Client: My target is bacterial thymidylate kinase, which phosphorylates dTMP. Its site spans helices, a strand and nearby loops.

The target sequence: MAGFFLTFEGVEGGGKTTQARLLAEALREREHTVLVTREPGGTEIGKVLRRLVLEPAGAPLAAEAELLLLLADRAQHVRDVILPGLRADAVVISDRFLDSTIAYQGYGRGIPLDLLHRLNSFASQACLPDFTVLLDVSVEVGLQRASQSRGASEVDRFEAQTHDFHQRVRQGFLAVAREHPGRVCVVDADQAVDRIHRQIVSIVLERMGQAASPKPQT

My starting minibinder: MSNFEKVYKYMKDLGFVILYYSEEEKMIYAKVNEESDEEGDNSLTLSYKEKDDEFSLSIWDDDKGGEVQLVFKDLDSVLEFIKKFKEKNE

Here is the predicted structure of the unmutated complex.
Amino acid sequence: MAGFFLTFEGVEGGGKTTQARLLAEALREREHTVLVTREPGGTEIGKVLRRLVLEPAGAPLAAEAELLLLLADRAQHVRDVILPGLRADAVVISDRFLDSTIAYQGYGRGIPLDLLHRLNSFASQACLPDFTVLLDVSVEVGLQRASQSRGASEVDRFEAQTHDFHQRVRQGFLAVAREHPGRVCVVDADQAVDRIHRQIVSIVLERMGQAASPKPQT
Amino acid sequence: MSNFEKVYKYMKDLGFVILYYSEEEKMIYAKVNEESDEEGDNSLTLSYKEKDDEFSLSIWDDDKGGEVQLVFKDLDSVLEFIKKFKEKNE
Repeated sequence: MAGFFLTFEGVEGGGKTTQARLLAEALREREHTVLVTREPGGTEIGKVLRRLVLEPAGAPLAAEAELLLLLADRAQHVRDVILPGLRADAVVISDRFLDSTIAYQGYGRGIPLDLLHRLNSFASQACLPDFTVLLDVSVEVGLQRASQSRGASEVDRFEAQTHDFHQRVRQGFLAVAREHPGRVCVVDADQAVDRIHRQIVSIVLERMGQAASPKPQT
Repeated sequence: MSNFEKVYKYMKDLGFVILYYSEEEKMIYAKVNEESDEEGDNSLTLSYKEKDDEFSLSIWDDDKGGEVQLVFKDLDSVLEFIKKFKEKNE
């Protein structure tokens, strides 16, 4: 088996995109073939779906519509980008994946978790990450950083929501980490970019070494 | 001044916003200007192999739906690309 599927998760402003791209270059320096992607918007049709979810015209999206659009994006993304990348022996790094659905649509919106797990399995074609880095930061810091990164005049649907919603989302990510401690590693994202990057490289290289030599671990 | 440091200085002089710089890793991550979204078309990651004097650039291309990777084997070529990238995406 070749390929390694890695995801970055967390609330906005934790630096997921920055850290994913820094990790990709560090792995390429170590002779890995790396494919960096994201959800939503990692395919041509996903770009349209991303716009519909993040910049809806007129009335707000129903929670069910929002979920179905994100799942449609995921299904296309898995088929066209993730699985082909893994089959080509690449390290596939995705900025968000199925844990985001549990956190945002489950804990944030209140959609039943057992339904989301089934829908995630369907949309992902049972493809799961080998490892997930959860960049955890306080909601206040994350929202402030996200606003600065996009410019003050831009507001996306997820960031325009109340502080209470985003607090439930953060707790959702932390719950996923507690339920999957072998897959999900929590990294404190309230640190300098360089320090976070070094921690992530160290953790990922160790995990990739374990995957390449699957020995019983206690 | 190494070729990596020359590229870093050139990017700053052109007005790139440096989001990450590491002399140890020979790596730069930057966005085109203060208004740019770091997650969109307007950012790049650069790494440098000093042994080969080789630059690797990664840019995100929303229209193609993915990351585009480029390799440059001389300083003038990478500087020319960086300048054109800045001009196209400002």

Consultant: Every structure and binding change here is a computational prediction, not an observation. The binder's sheet lies against target Arg21, Leu22, Glu25 and Arg28, while its acidic loops reach target Arg38, Lys47 and Arg50. Each trial mutates the parent sequence, meaning the best binder so far.

Client: Does Glu39Asp/Leu44Tyr damage the interface?

Consultant: Yes, predicted binding suffers greatly. Binder loop residue Glu39 originally touches target Thr17 and forms a salt bridge with Arg50, while binder Leu44 only grazes target Arg21. The variant cannot be placed reliably. The shorter acid may fall short, or tyrosine may crowd the strand.

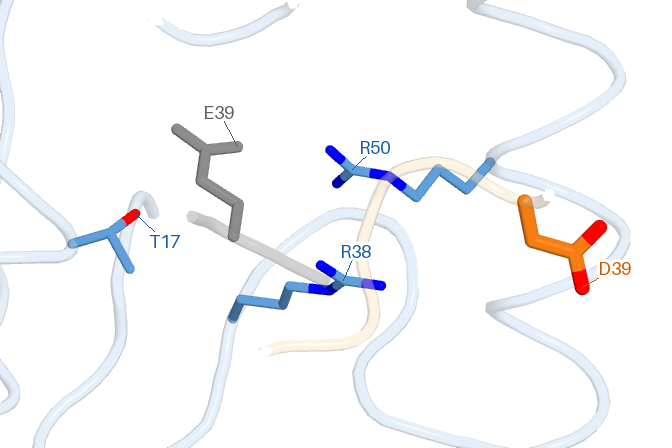
Glu39Asp overlaid on the parent's pose near target Thr17, Arg38 and Arg50, with the old side chain gray, the new orange and target residues blue. Throughout, dashed lines are the polar contacts of just the one model drawn; only those that persist from model to model count as bonds in the text.

Client: I'm thinking about Ile59Val. Worth it?

Consultant: Probably, yes. A gain is predicted, and this becomes the parent sequence. The smaller strand residue gives up a marginal contact with target Arg21. Elsewhere, binder Gly40 gains a backbone hydrogen bond to that arginine and binder Asp41 pairs with target Arg38, though binder Glu38 loses its bond to target Thr18. The benefit seems indirect.

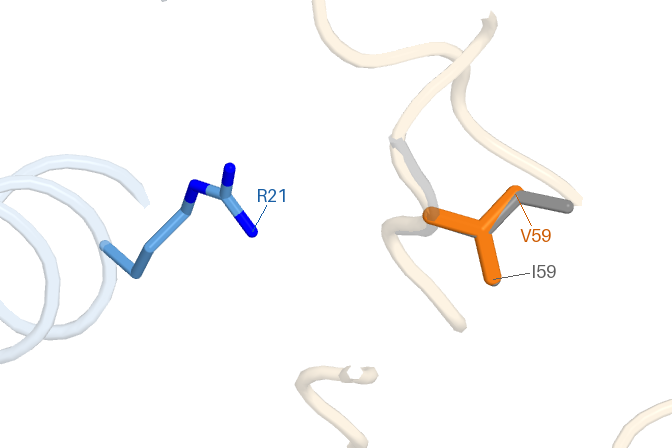
Ile59Val beside target Arg21.

Client: Does Ser47Leu improve or worsen binding?

Consultant: It is predicted to worsen it. This strand serine hydrogen-bonds to target Glu25, whereas leucine rests against target Glu29. A hydroxyl probably suits these acids better than a hydrocarbon does.

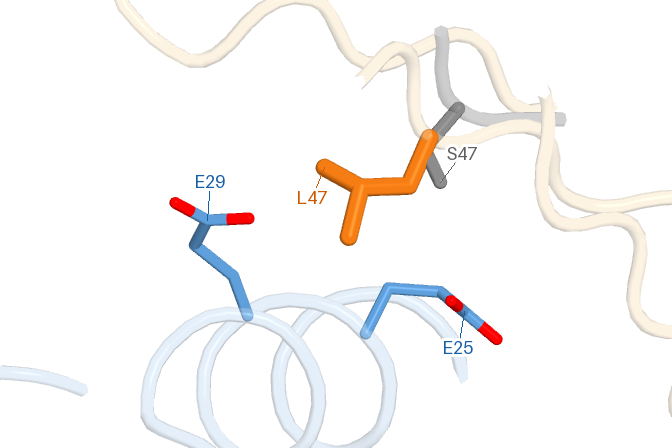
Ser47Leu with target Glu25 and Glu29.

Client: Verdict on Asp41Tyr/Gly65Asn?

Consultant: Detrimental to modelled binding. Binder loop position 41 loses its salt bridge to target Arg38. Strand position 65 trades a backbone hydrogen bond with target Thr37 for contacts with Thr43 and Lys47. Binder Trp60 also moves from target Thr37 and Arg38 to Val36, and binder Gly40 loses its bond. Either mutation could be responsible.

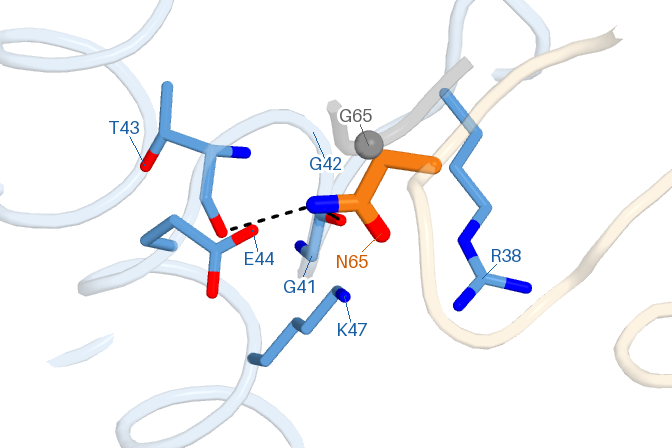
Gly65Asn near target Arg38, Thr43 and Lys47.

Client: Would Asp41Asn harm the interface?

Consultant: No, binding is expected to hold, and the parent sequence stays. The salt bridge to target Arg38 disappears, while binder Glu38 regains its hydrogen bond to target Thr18. That bridge therefore looks dispensable, or at least replaceable.

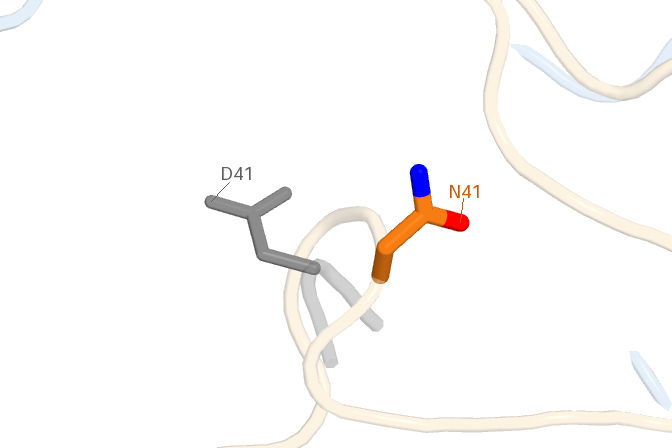
Asp41Asn, with the parent overlaid on the variant's pose.

Client: Is Tyr20Met/Gly40Phe worth trying?

Consultant: Probably not; predicted binding falls sharply. On the binder's first strand, Tyr20 nestles against target Leu22, Val193, Asp194 and His197, hydrogen-bonding to Asp194. Methionine loses that bond and the Val193 contact. In the loop, Phe40 lacks glycine's backbone bond to target Arg21. Both losses may contribute.

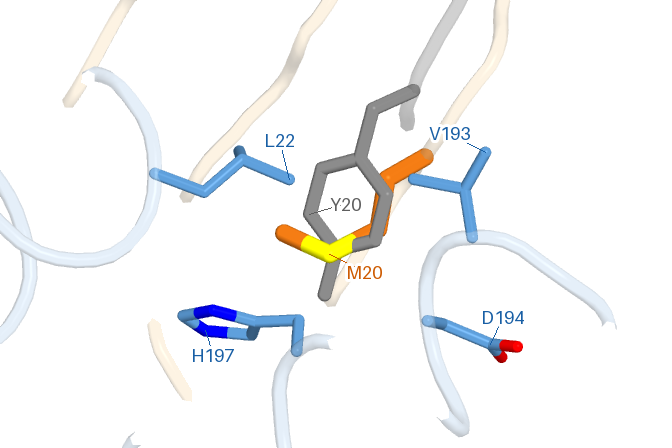
Tyr20Met among target Leu22, Val193, Asp194 and His197.

Client: Is binding better or worse with Glu67Leu?

Consultant: Much worse, by prediction. This strand glutamate forms salt bridges with target Arg21 and Arg28. Leucine still touches target Arg21 and Val36 and adds a backbone hydrogen bond to Val36, but that apparently cannot replace a negative charge between two arginines.

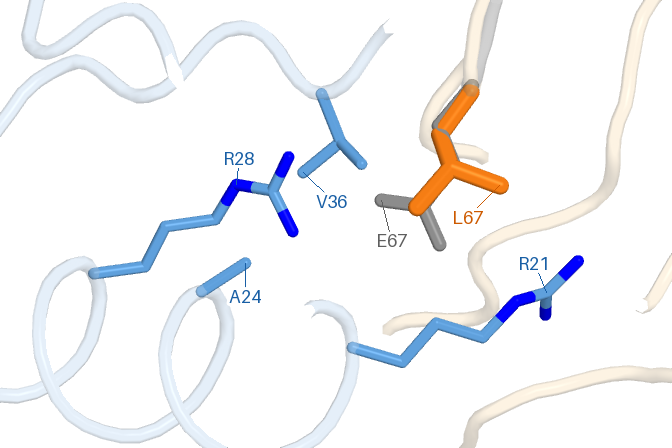
Glu67Leu with target Arg21, Arg28 and Val36.

Client: Your verdict on Tyr29Asn/Lys64His?

Consultant: Detrimental, as computed. Binder Tyr29 covers target Thr18, Arg21 and Leu22 from the second strand, and the small, polar asparagine hardly reaches them. Loop position 64 only brushes target Gly42 either way, so lost packing is the likelier cause, though it is not isolated.

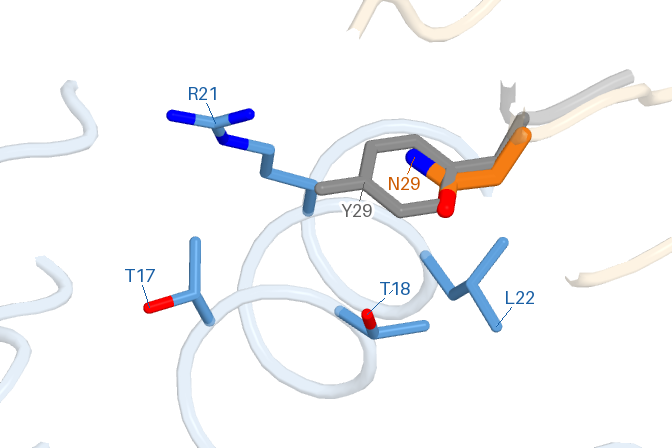
Tyr29Asn facing target Thr18, Arg21 and Leu22.

Client: Does Tyr20Met/Glu34Ile hurt the interface?

Consultant: Yes, a large loss is predicted. Methionine keeps all four of tyrosine's neighbours this time, but lacks the hydrogen bond to target Asp194. Loop position 34 remains peripheral. Two steep drops sharing Tyr20Met suggest that the ring or its hydroxyl matters, although each includes another mutation.

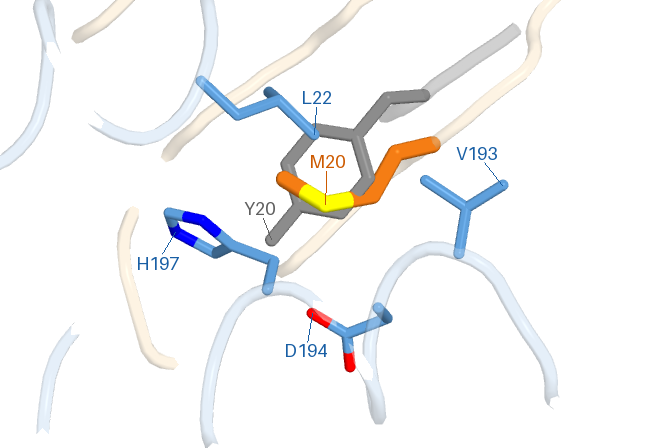
Tyr20Met against target Leu22, Val193, Asp194 and His197.

Client: Would Ser58Thr/Gln69Glu pay off?

Consultant: Probably not; binding is predicted to fall. Both strand residues originally hydrogen-bond to target Arg28. Threonine adds a bond to target Glu25, and glutamate forms a salt bridge with Arg28. However, the binder shifts, losing links from its Gly40, Asp41 and Trp60 to target Arg21, Arg38 and Thr37, respectively. Those losses may outweigh the local gains.

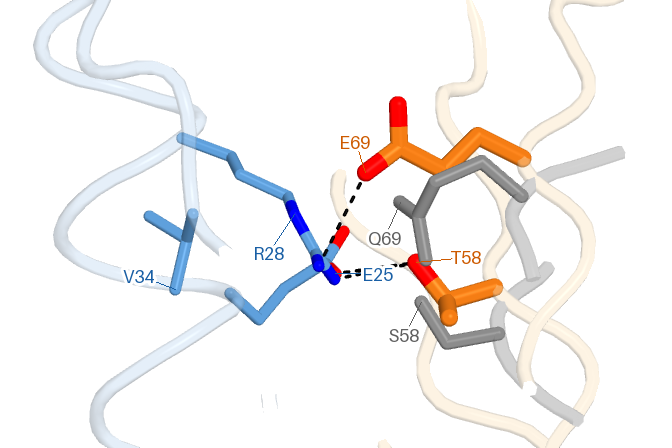
Ser58Thr/Gln69Glu near target Glu25 and Arg28.

Client: Does Ser36Ala/Gln69Arg help or hinder binding?

Consultant: It helps in the prediction, and both mutations join the parent sequence. Binder Arg69 loses glutamine's hydrogen bond to target Arg28 but still lies against it, despite their like charges, and gains a salt bridge with target Glu25. Binder Glu67 loses its bridge to target Arg21, and loop position 36 loses a faint contact with target Ser149. The new charge pair plausibly helps, but neither mutation appears alone.

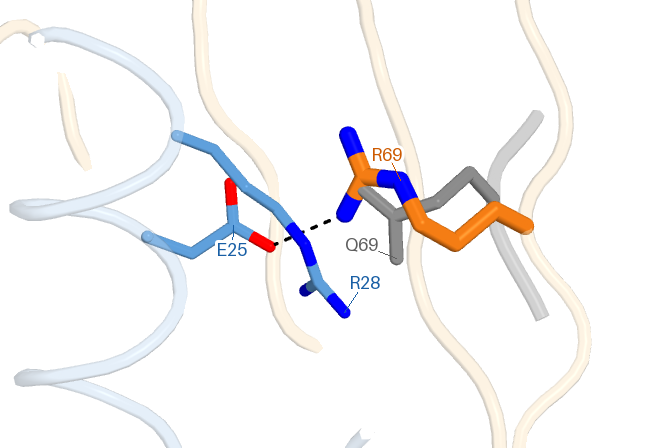
Gln69Arg beside target Glu25 and Arg28.

Client: What's the verdict on Met27Lys/Glu67Asp?

Consultant: Strongly detrimental to predicted binding. Binder strand residue Met27 rests on target Leu22 and Glu25; lysine leaves Leu22 and pairs with target Glu29. Binder Asp67 retains the contacts with target Arg28 and Val36. Lost hydrophobic packing may explain the drop, though the shorter acid could also matter.

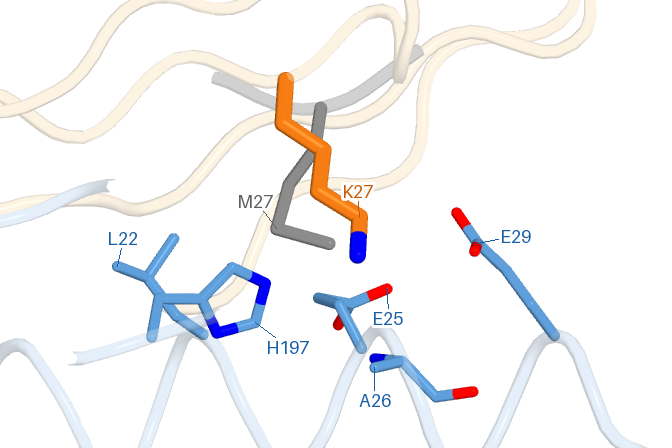
Met27Lys with target Leu22, Glu25 and Glu29.

Client: Does Tyr29Met/Val32Ile damage binding?

Consultant: No, a benefit is predicted, making this the parent sequence. In the outgoing parent, binder Tyr29 contacts target Thr18 and Arg21; methionine reaches Leu22 as well, perhaps because its flexible, nonpolar chain fits the helix better. Loop position 32 has no lasting target contact either way, but could act indirectly.

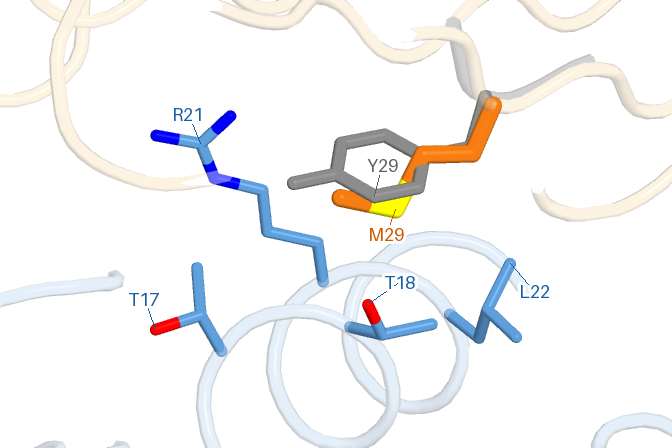
Tyr29Met against target Thr18, Arg21 and Leu22.

Client: I'm considering Glu38Phe/Thr45Ser. Worthwhile?

Consultant: Probably not; a steep fall is predicted. Binder loop position 38 extends its contact from target Thr17 to Thr18 and Arg21, but strand position 45, without its methyl group, leaves target Glu25. Binder Tyr20 loses target His197, and hydrogen bonds to target Arg21 and Arg28 vanish. The added ring may disturb the wider fit.

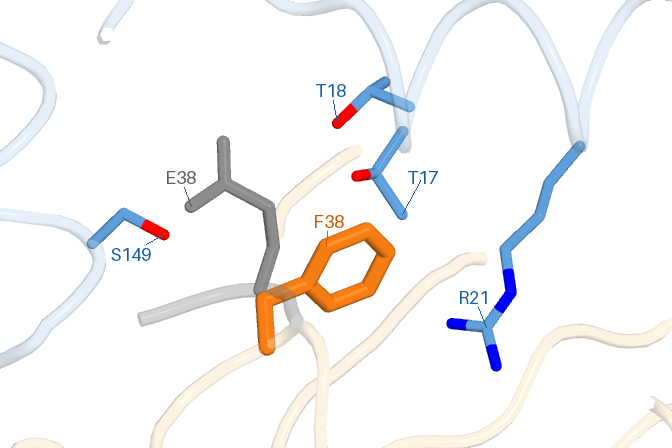
Glu38Phe near target Thr17, Thr18 and Arg21.

Client: Does Met29Tyr/Arg69Lys strengthen or weaken binding?

Consultant: It weakens modelled binding greatly. Restoring tyrosine gives up target Leu22, while lysine loses the salt bridge to target Glu25 yet stays near the positive Arg28. Positive charge alone may be insufficient there, though the two effects cannot be separated.

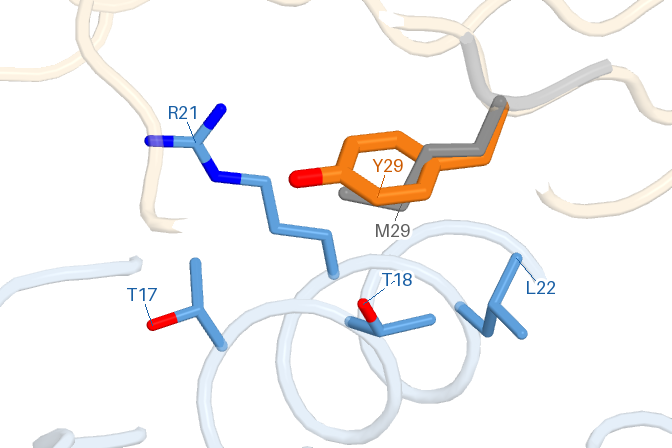
Met29Tyr beside target Thr18, Arg21 and Leu22.

Client: Verdict on Glu35Tyr?

Consultant: Neutral in the prediction, so the parent sequence stays. Either loop residue merely skims target Ser149, which probably leaves little to gain or lose.

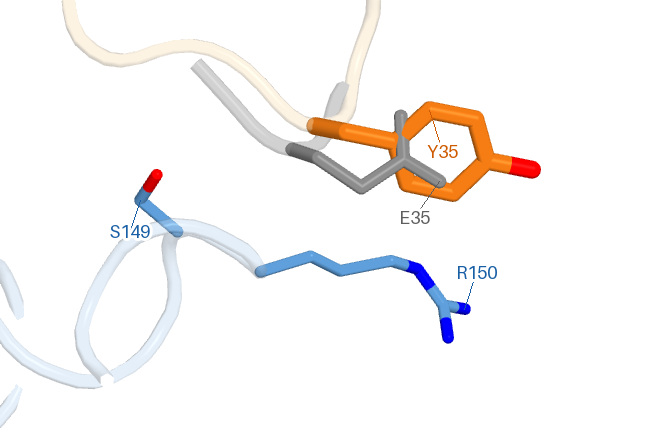
Glu35Tyr near target Ser149 and Arg150.

Client: Which design is best overall?

Consultant: The one carrying Tyr29Met/Val32Ile/Ser36Ala/Ile59Val/Gln69Arg. It is predicted to bind far better than the start, with a confidently modelled interface.

Its sequence: MSNFEKVYKYMKDLGFVILYYSEEEKMIMAKINEEADEEGDNSLTLSYKEKDDEFSLSVWDDDKGGEVRLVFKDLDSVLEFIKKFKEKNE

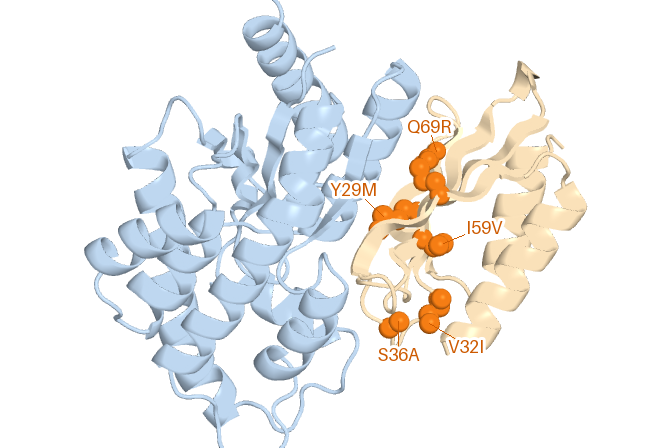
The final complex, with the target pale blue, the binder pale orange and side chains that differ from the start as orange spheres.

Client: What does this target want from a binder?

Consultant: The predictions favor nonpolar packing around target Leu22, supplied by binder Tyr20, Met27 and Met29. Beside that patch, they favor matched charges: binder Glu67 for target Arg28 and binder Arg69 for target Glu25, with the binder's small hydroxyl residues Thr45, Ser47 and Ser58 also meeting that glutamate.

The best design also keeps binder Trp60 on target Thr37 and Arg38, and binder Gly40 and Ser43 bonded to target Arg21. Its loop acids Glu39, Asp62 and Asp63 pair with target Arg50, Arg38 and Lys47, respectively, though none of these residues is mutated alone.

The predictions argue against leucine at binder positions 47 and 67. Less certainly, because the mutations come in pairs, they discourage replacing Tyr20, putting strongly polar residues at 27 or 29, and adding bulky rings at loop positions 38, 40 and 41.